# Side-chain changes in a minibinder against an EfeO-type cupredoxin-like domain

## The starting design and its pose

The starting design was an 89-residue helical minibinder that lay with helices 1 and 4 against its target, an EfeO-type cupredoxin-like domain-containing protein from Pseudomonadota.

Target sequence: MTCVLLSPLAQAGKPVVEINIKQHLFEPSEITIPANTKIKLRIHNLDATPEEFESWELNREKVIMGNSTGTLFIGPLPPGIYPFFGEFNPKTAQGKVIVE

Starting binder sequence: QSVSKEAVIAFLMIRLADPEMPPKYRARIEAFLARVEGLEGASEGILDEFARLLEEMLSSGAITSPEGKEQTTHFTERIRRVLRAARAQ

Structure prediction before any mutation:
Amino acid sequence: MTCVLLSPLAQAGKPVVEINIKQHLFEPSEITIPANTKIKLRIHNLDATPEEFESWELNREKVIMGNSTGTLFIGPLPPGIYPFFGEFNPKTAQGKVIVE
Amino acid sequence: QSVSKEAVIAFLMIRLADPEMPPKYRARIEAFLARVEGLEGASEGILDEFARLLEEMLSSGAITSPEGKEQTTHFTERIRRVLRAARAQ
Repeated sequence: MTCVLLSPLAQAGKPVVEINIKQHLFEPSEITIPANTKIKLRIHNLDATPEEFESWELNREKVIMGNSTGTLFIGPLPPGIYPFFGEFNPKTAQGKVIVE
Repeated sequence: QSVSKEAVIAFLMIRLADPEMPPKYRARIEAFLARVEGLEGASEGILDEFARLLEEMLSSGAITSPEGKEQTTHFTERIRRVLRAARAQ
């Protein structure tokens, strides 16, 4: 299985990382990005119900309606671990950004 | 963190999707949603009114599923926390 973290088109500009929300889970729940790099985060909500991407450490929040896609930017960030969660389903919708 | 107009709208839509919602609360939610959609953002007054509606629904038994009760309790607590912080200034 090949894990593709970045699209070919994003290599000429800002890198893009894609995450799905399905059954109130982030897929993948753990993503790794390079330090000191601005990243476009594209979140596809595959559930029929809305969700809110929330992270105090990233200082970001974004509502993504059911069956919709939301985008937001993160970074540049120093190396570290930056947790995030889904505000409407916080016990299941959990994840983290690992910055290296 | 704050509570945005978009978060209020999203949560109202979650409640409207509940087939067990009593008609009186469905009508109140629909009216509140229509009003909020016309606003630039969610003022303290709007958030207070929203929290009171959610608290009434919880206390009256209008929300029957355990998941719905937990979601609603959690979000109401976030709203009340935001309101307390704003009023402490």

Nothing was tested in the laboratory: the structures were computed, and each effect was judged from the modelled interface.

On binder helix 1, Ala10, Phe11, Ile14, Met13 and Glu6 covered a nonpolar patch formed by target Pro50, Phe88, Met65 and Val63. Helix 4 ran along the target loop from Glu87 to Lys91, placing binder Phe75 against target Phe88, while binder Arg78 formed salt bridges with target Glu52, Glu54, Glu61 and Glu87. Binder Gln1 rested on target Trp56.

Each variant was built on the running best and compared with it. All changes refer to the binder.

## The scaffold behind the interface

The change p.Ile29Val shortened a helix 2 residue that had no persistent contact with the target. It was predicted to be beneficial and was carried forward. Val29 made no lasting contact either, so the gain had no direct explanation at the interface.

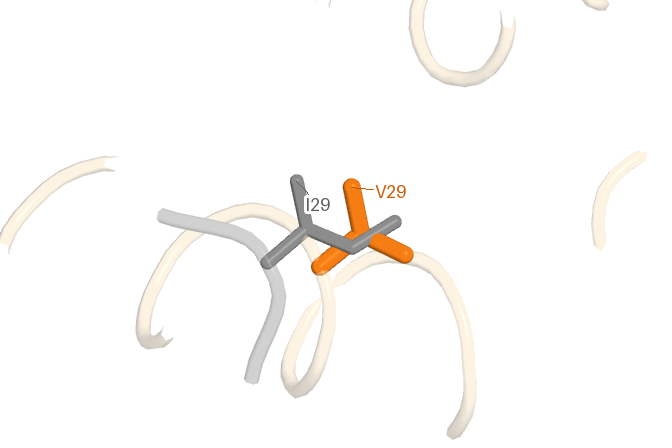
Binder p.Ile29Val, with no target residue close enough to draw; close-ups show old side chains in gray, new ones in orange and target residues in blue. Each close-up shows one of several predicted models, with close polar atoms joined by dashes; the description keeps to bonds found in a majority of the models.

In helix 4, p.Val82Ala trimmed another side chain that did not engage the target. This was predicted to be neutral, and Val82 was kept. The alanine also stayed clear of the target.

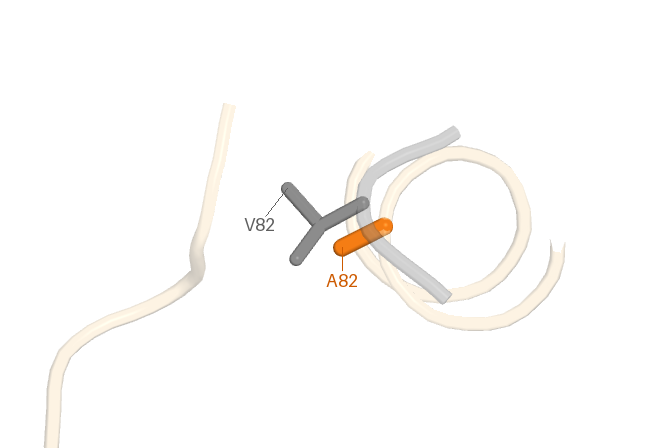
Binder p.Val82Ala, with no target residue near enough to be shown.

## Helix 4 at the Phe88 loop and the acidic patch

Binder Phe75 lay against target Glu87 and Phe88 before p.Phe75Asn replaced it. Predicted affinity fell sharply, and the variant could not be placed reliably on the target. A small polar amide was probably a poor substitute for an aromatic ring covering Phe88.

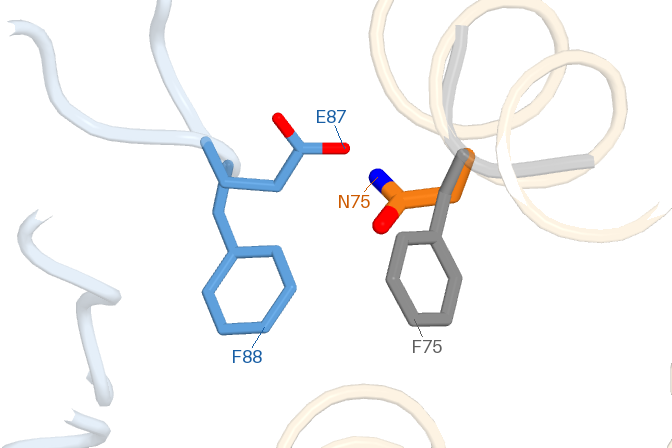
Binder p.Phe75Asn, overlaid on the earlier pose, with target Glu87 and Phe88.

The neighbouring change, p.His74Asp, removed a ring that rested on target Pro90. It was predicted to be strongly deleterious, leaving the binding mode uncertain. A likely cause was the new negative charge near target Glu87, on an already acidic face.

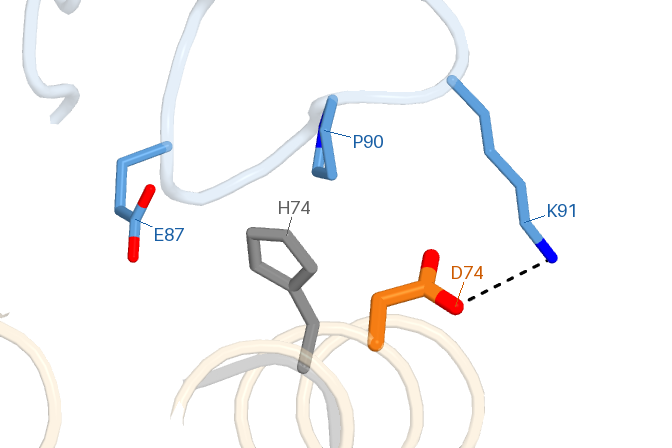
Binder p.His74Asp beside target Glu87, Pro90 and Lys91.

With p.Arg78Gln, the binder gave up an arginine that formed salt bridges with target Glu54, Glu61 and Glu87 and also leaned on Glu87. Computed binding went down steeply, and no dependable pose emerged. Glutamine can donate hydrogen bonds but presumably could not replace a positive charge among these carboxylates.

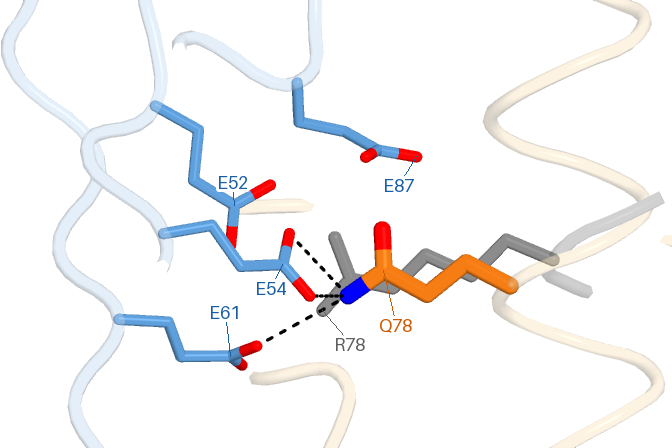
Binder p.Arg78Gln with target Glu52, Glu54, Glu61 and Glu87.

## The nonpolar patch and its acidic border

On helix 1, p.Met13Gly deleted the side chain that lay against target Met65. The variant was predicted to bind worse. Gly13 had no sustained target contact, so the loss probably reflected missing nonpolar packing, perhaps compounded by glycine's tendency to loosen a helix.

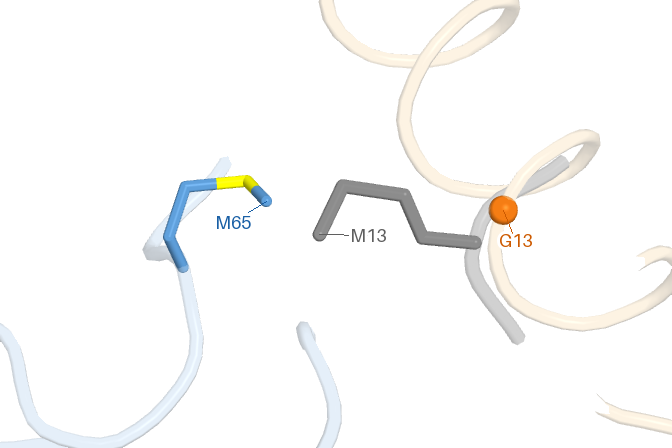
Binder p.Met13Gly next to target Met65.

The change p.Ala10Ile enlarged a residue nestled among target Pro50, Met65 and Phe88. Predicted affinity dropped a long way, and the model did not settle on a trustworthy arrangement. Although the surroundings were nonpolar, they apparently had room for a methyl group but not for a larger, branched side chain.

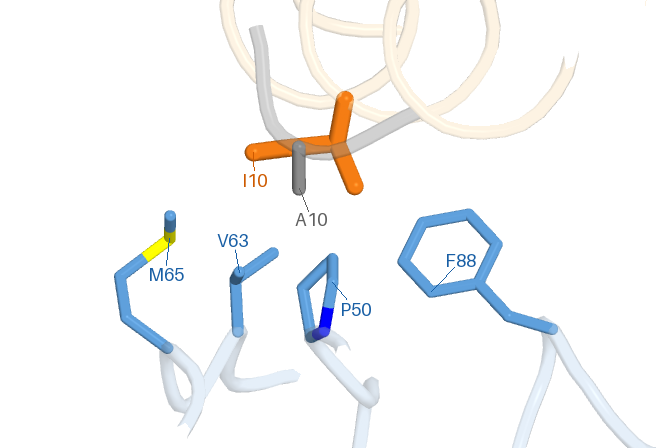
Binder p.Ala10Ile among target Pro50, Val63, Met65 and Phe88.

In p.Arg78Asn, a short amide replaced the arginine that paired with target Glu54, Glu61 and Glu87. This was predicted to be deleterious. Asn78 hydrogen-bonded to target Glu87, but the salt bridges were gone. Both amides tested here thus pointed to the value of the charge, although it was unclear why asparagine fared less badly than glutamine.

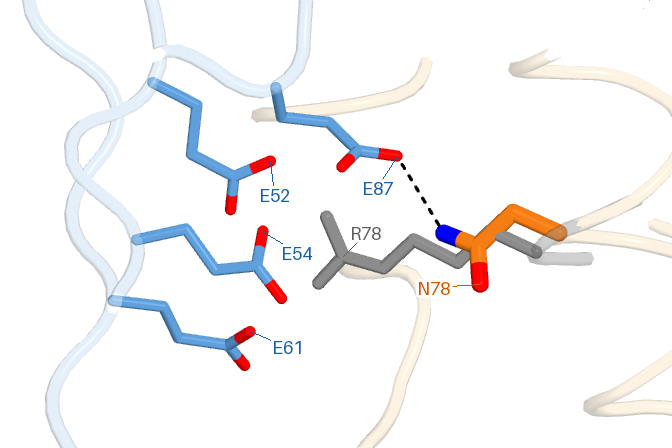
Binder p.Arg78Asn facing target Glu52, Glu54, Glu61 and Glu87.

One variant combined p.Ala7Tyr, p.Ala10Trp and p.His74Tyr. Binder Ala7 had only grazed target Glu52, Val63 and Phe88, whereas Ala10 sat against Pro50, Met65 and Phe88, and His74 against Pro90. The combination was predicted to bind far worse and had no well-defined pose. Crowding by the large rings on helix 1 was plausible given the isoleucine result, but no single change could be blamed.

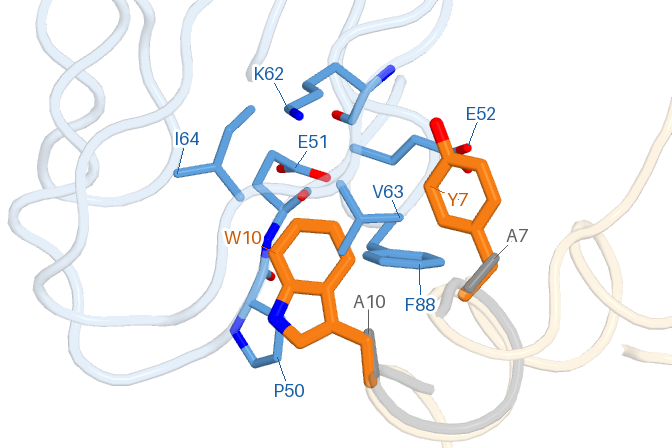
Binder p.Ala10Trp and p.Ala7Tyr, superposed on the earlier pose, with target Pro50, Glu51, Glu52, Lys62, Val63, Ile64 and Phe88.

Near the start of helix 1, p.Glu6Val replaced a glutamate that lay against target Val63. Computed binding went down. Val6 touched the same residue, so the contacts did not explain the decline; a more nonpolar side chain was evidently not enough.

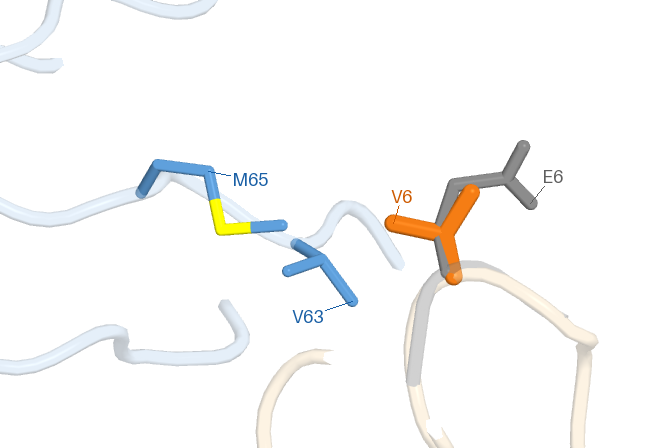
Binder p.Glu6Val near target Val63 and Met65.

## The edges of the interface and the central contacts

The change p.Glu67His altered a helix 4 residue with no stable target contact. Predicted affinity rose, and the variant became the running best. His67 formed a hydrogen bond with target Asn89, which probably helped secure that loop. Removing a negative charge facing an acidic target may also have contributed.

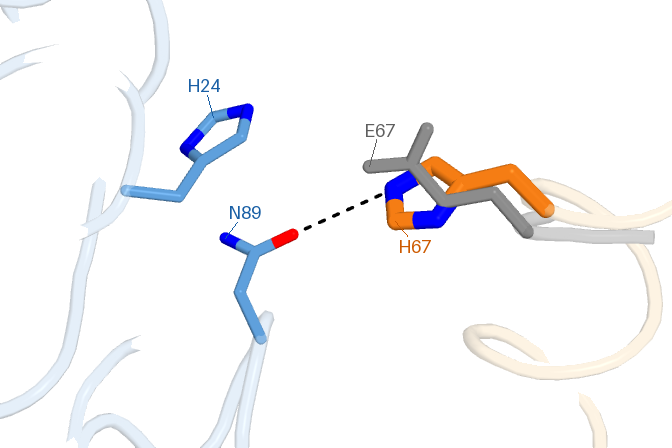
Binder p.Glu67His with target His24 and Asn89.

The changes p.Ser2Trp, p.Phe75Glu and p.Arg78Lys were made together. Binder Ser2 had brushed target Glu61, Phe75 had lain against Glu87 and Phe88, and Arg78 had paired with Glu54, Glu61 and Glu87. The set was predicted to be highly deleterious, and its placement on the target was unreliable. Exchanging the ring at 75 for a carboxylate near Glu87 was a likely contributor, but this variant could not show whether lysine alone would serve at 78.

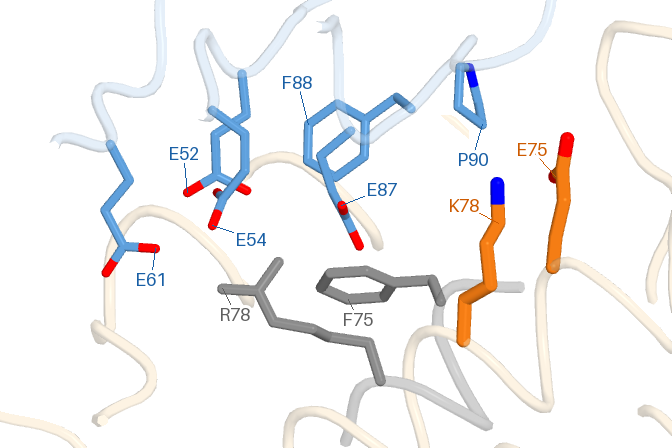
Binder p.Arg78Lys and p.Phe75Glu, laid over the earlier pose, with target Glu52, Glu54, Glu61, Glu87, Phe88 and Pro90.

Another variant carried p.Ser2Lys, p.Ala10Val and p.His67Thr. These replaced a serine in glancing contact with target Glu61, the alanine against Pro50 and Phe88, and the histidine bonded to Asn89. Predicted affinity fell heavily, with no convincing docked structure. Crowding at position 10 and loss of the histidine's hydrogen bond were both possible causes and could not be separated.

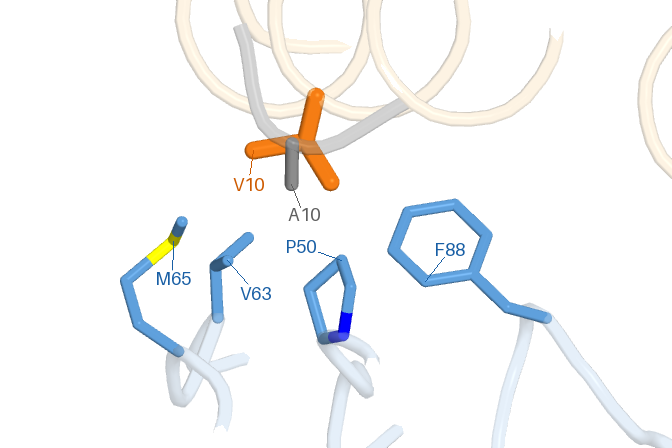
Binder p.Ala10Val with target Pro50, Val63, Met65 and Phe88.

The change p.Glu6Met put a long, flexible side chain in place of the glutamate touching target Val63. It was predicted to bind worse, so Glu6 stayed. Like valine, methionine kept the Val63 contact without gaining a partner, and the reason for the loss was not apparent.

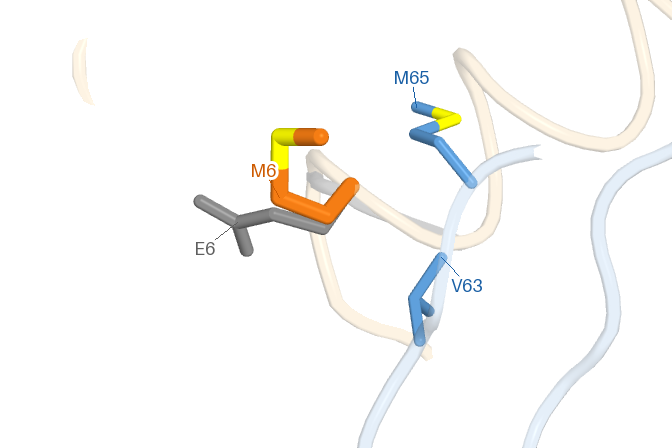
Binder p.Glu6Met alongside target Val63 and Met65.

The same p.Glu6Met was then combined with p.Phe11Met and p.His74Asn, at positions that had rested on target Val63, Phe88 and Pro90, respectively. Computed binding went up, and all three changes entered the running best. Met6 now reached target Met65 as well as Val63, Met11 only skimmed Phe88, and Asn74 had no persistent contact.

Elsewhere, binder Gln1 gained a hydrogen bond to target Glu87, Met13 reached Pro50, and Arg78 formed a salt bridge with Glu52. Packing was lost between binder Glu70 and target Lys91, and between binder Phe75 and target Glu87. The binder appeared to have reseated, and the gain could be credited only to the combination. The ring at 74 was dispensable in this setting, consistent with charge having been the problem for aspartate.

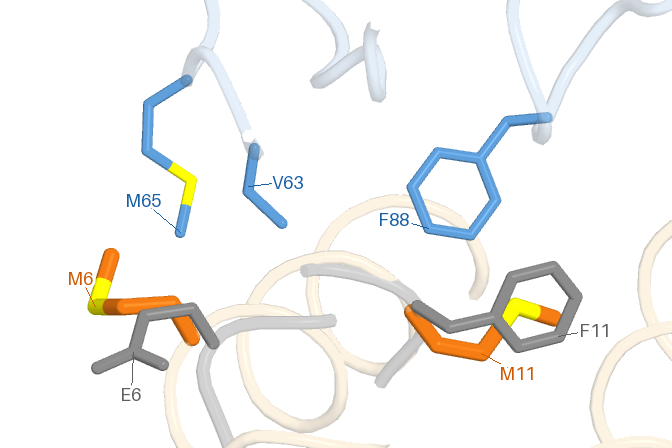
Binder p.Glu6Met and p.Phe11Met with target Val63, Met65 and Phe88.

## The supporting scaffold and the helix 1 face

In a binder loop, p.Gly41Glu added a charge at a position that did not engage the target. Computed binding was essentially unchanged, and Gly41 was retained. The glutamate likewise found no partner on the target.

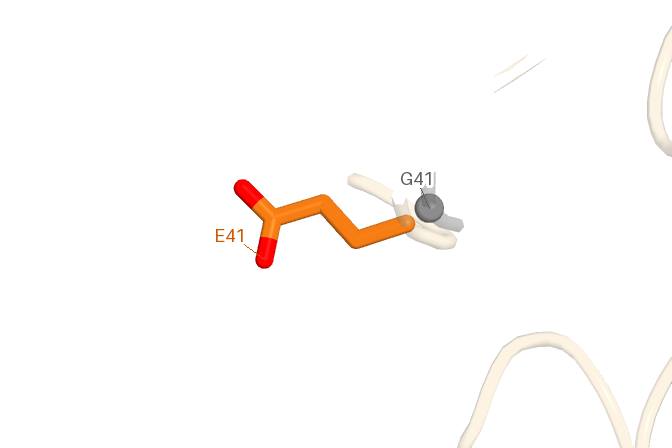
Binder p.Gly41Glu, with no target residue within drawing range.

The change p.Ala7Val enlarged a helix 1 residue that lightly touched target Val63 and Phe88. It was predicted to be deleterious. Val7 made only marginal contact with target Glu52 and Val63, so the extra bulk brought no firm packing and may have hindered the close approach of the helix.

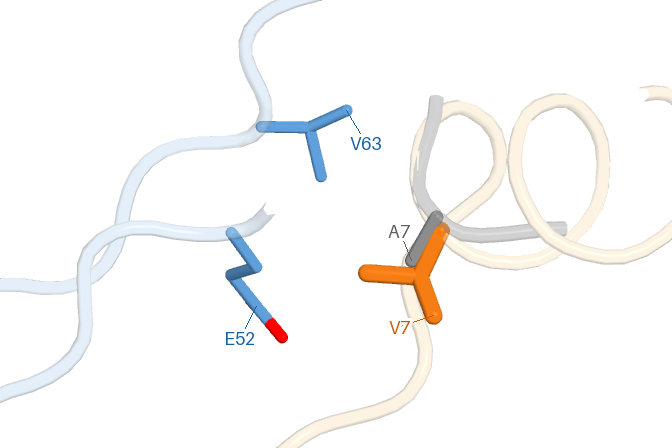
Binder p.Ala7Val near target Glu52 and Val63.

In helix 2, p.Leu33Ile swapped a leucine with no lasting target contact for its isomer. The variant was predicted to bind much worse. Ile33 also stayed off the target, yet hydrogen bonds from binder Gln1 to target Glu87 and from binder Gln71 to target Asn89 disappeared. The different branching may have disturbed the binder's internal packing and shifted its binding face.

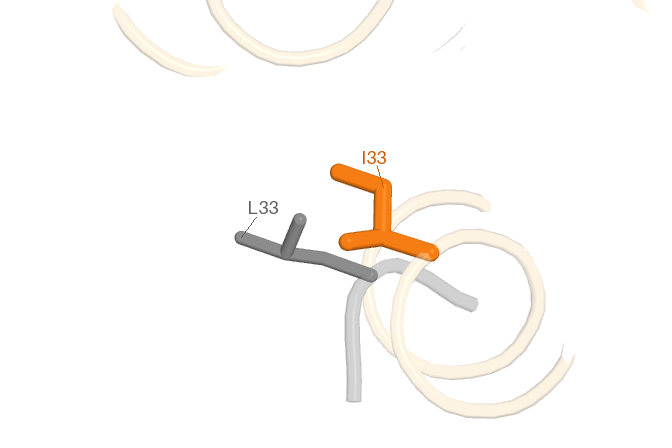
Binder p.Leu33Ile, with no target residue close enough to appear.

The loop change p.Ala42Val involved a residue that also lacked a regular target contact. Its predicted effect was neutral, and it was not adopted. Val42 formed no steady contact either.

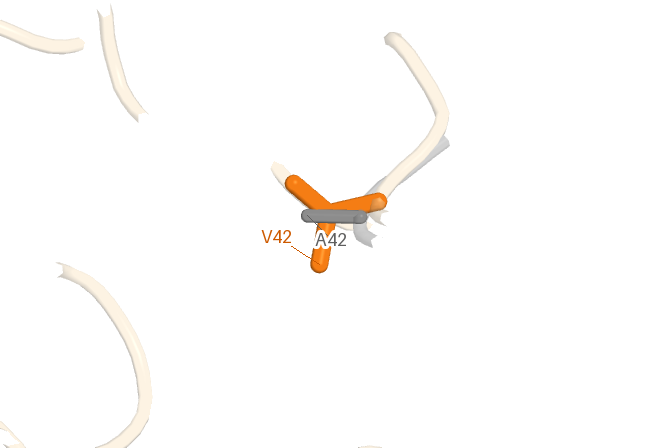
Binder p.Ala42Val, with no nearby target residue to draw.

## The resulting interface

The best design overall carried p.Glu6Met, p.Phe11Met, p.Ile29Val, p.Glu67His and p.His74Asn. It was predicted to bind far better than the starting design, with a confidently modelled interface.

Final binder sequence: QSVSKMAVIAMLMIRLADPEMPPKYRARVEAFLARVEGLEGASEGILDEFARLLEEMLSSGAITSPHGKEQTTNFTERIRRVLRAARAQ

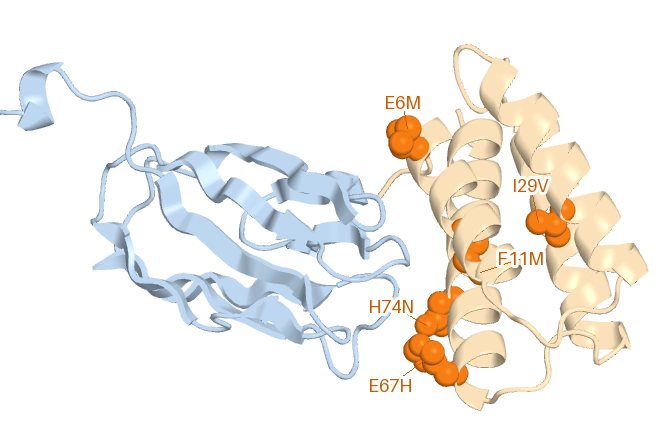
The whole final complex, with the target in pale blue, the binder in pale orange and side chains that differ from the start as orange spheres.

The predictions favored close nonpolar coverage of target Pro50, Val63, Met65 and Phe88, supplied by binder Met6, Ile9, Ala10, Met13, Ile14 and Phe75. They preferred alanine at 7 and 10, a substantial nonpolar side chain at 13 and an aromatic ring at 75. Methionine at 6 was favored only together with Met11 and Asn74.

Around this patch, they favored arginine at binder position 78, paired with target Glu52 in the final model, and a hydrogen-bonding histidine at 67 facing target Asn89. Binder Gln71 bonded to target Asn89 and the Phe88 backbone, Glu70 paired with Lys91, and Gln1 and Ser2 bonded to Glu87 and Glu61, respectively, although none of these was changed on its own.

The predictions argued against added bulk at binder positions 7 and 10, glycine at 13, a negative charge at 74, and loss of the ring at 75 or the positive charge at 78. Away from the interface, they tolerated the changes tried at 41, 42 and 82, but favored valine at 29 and keeping leucine at 33.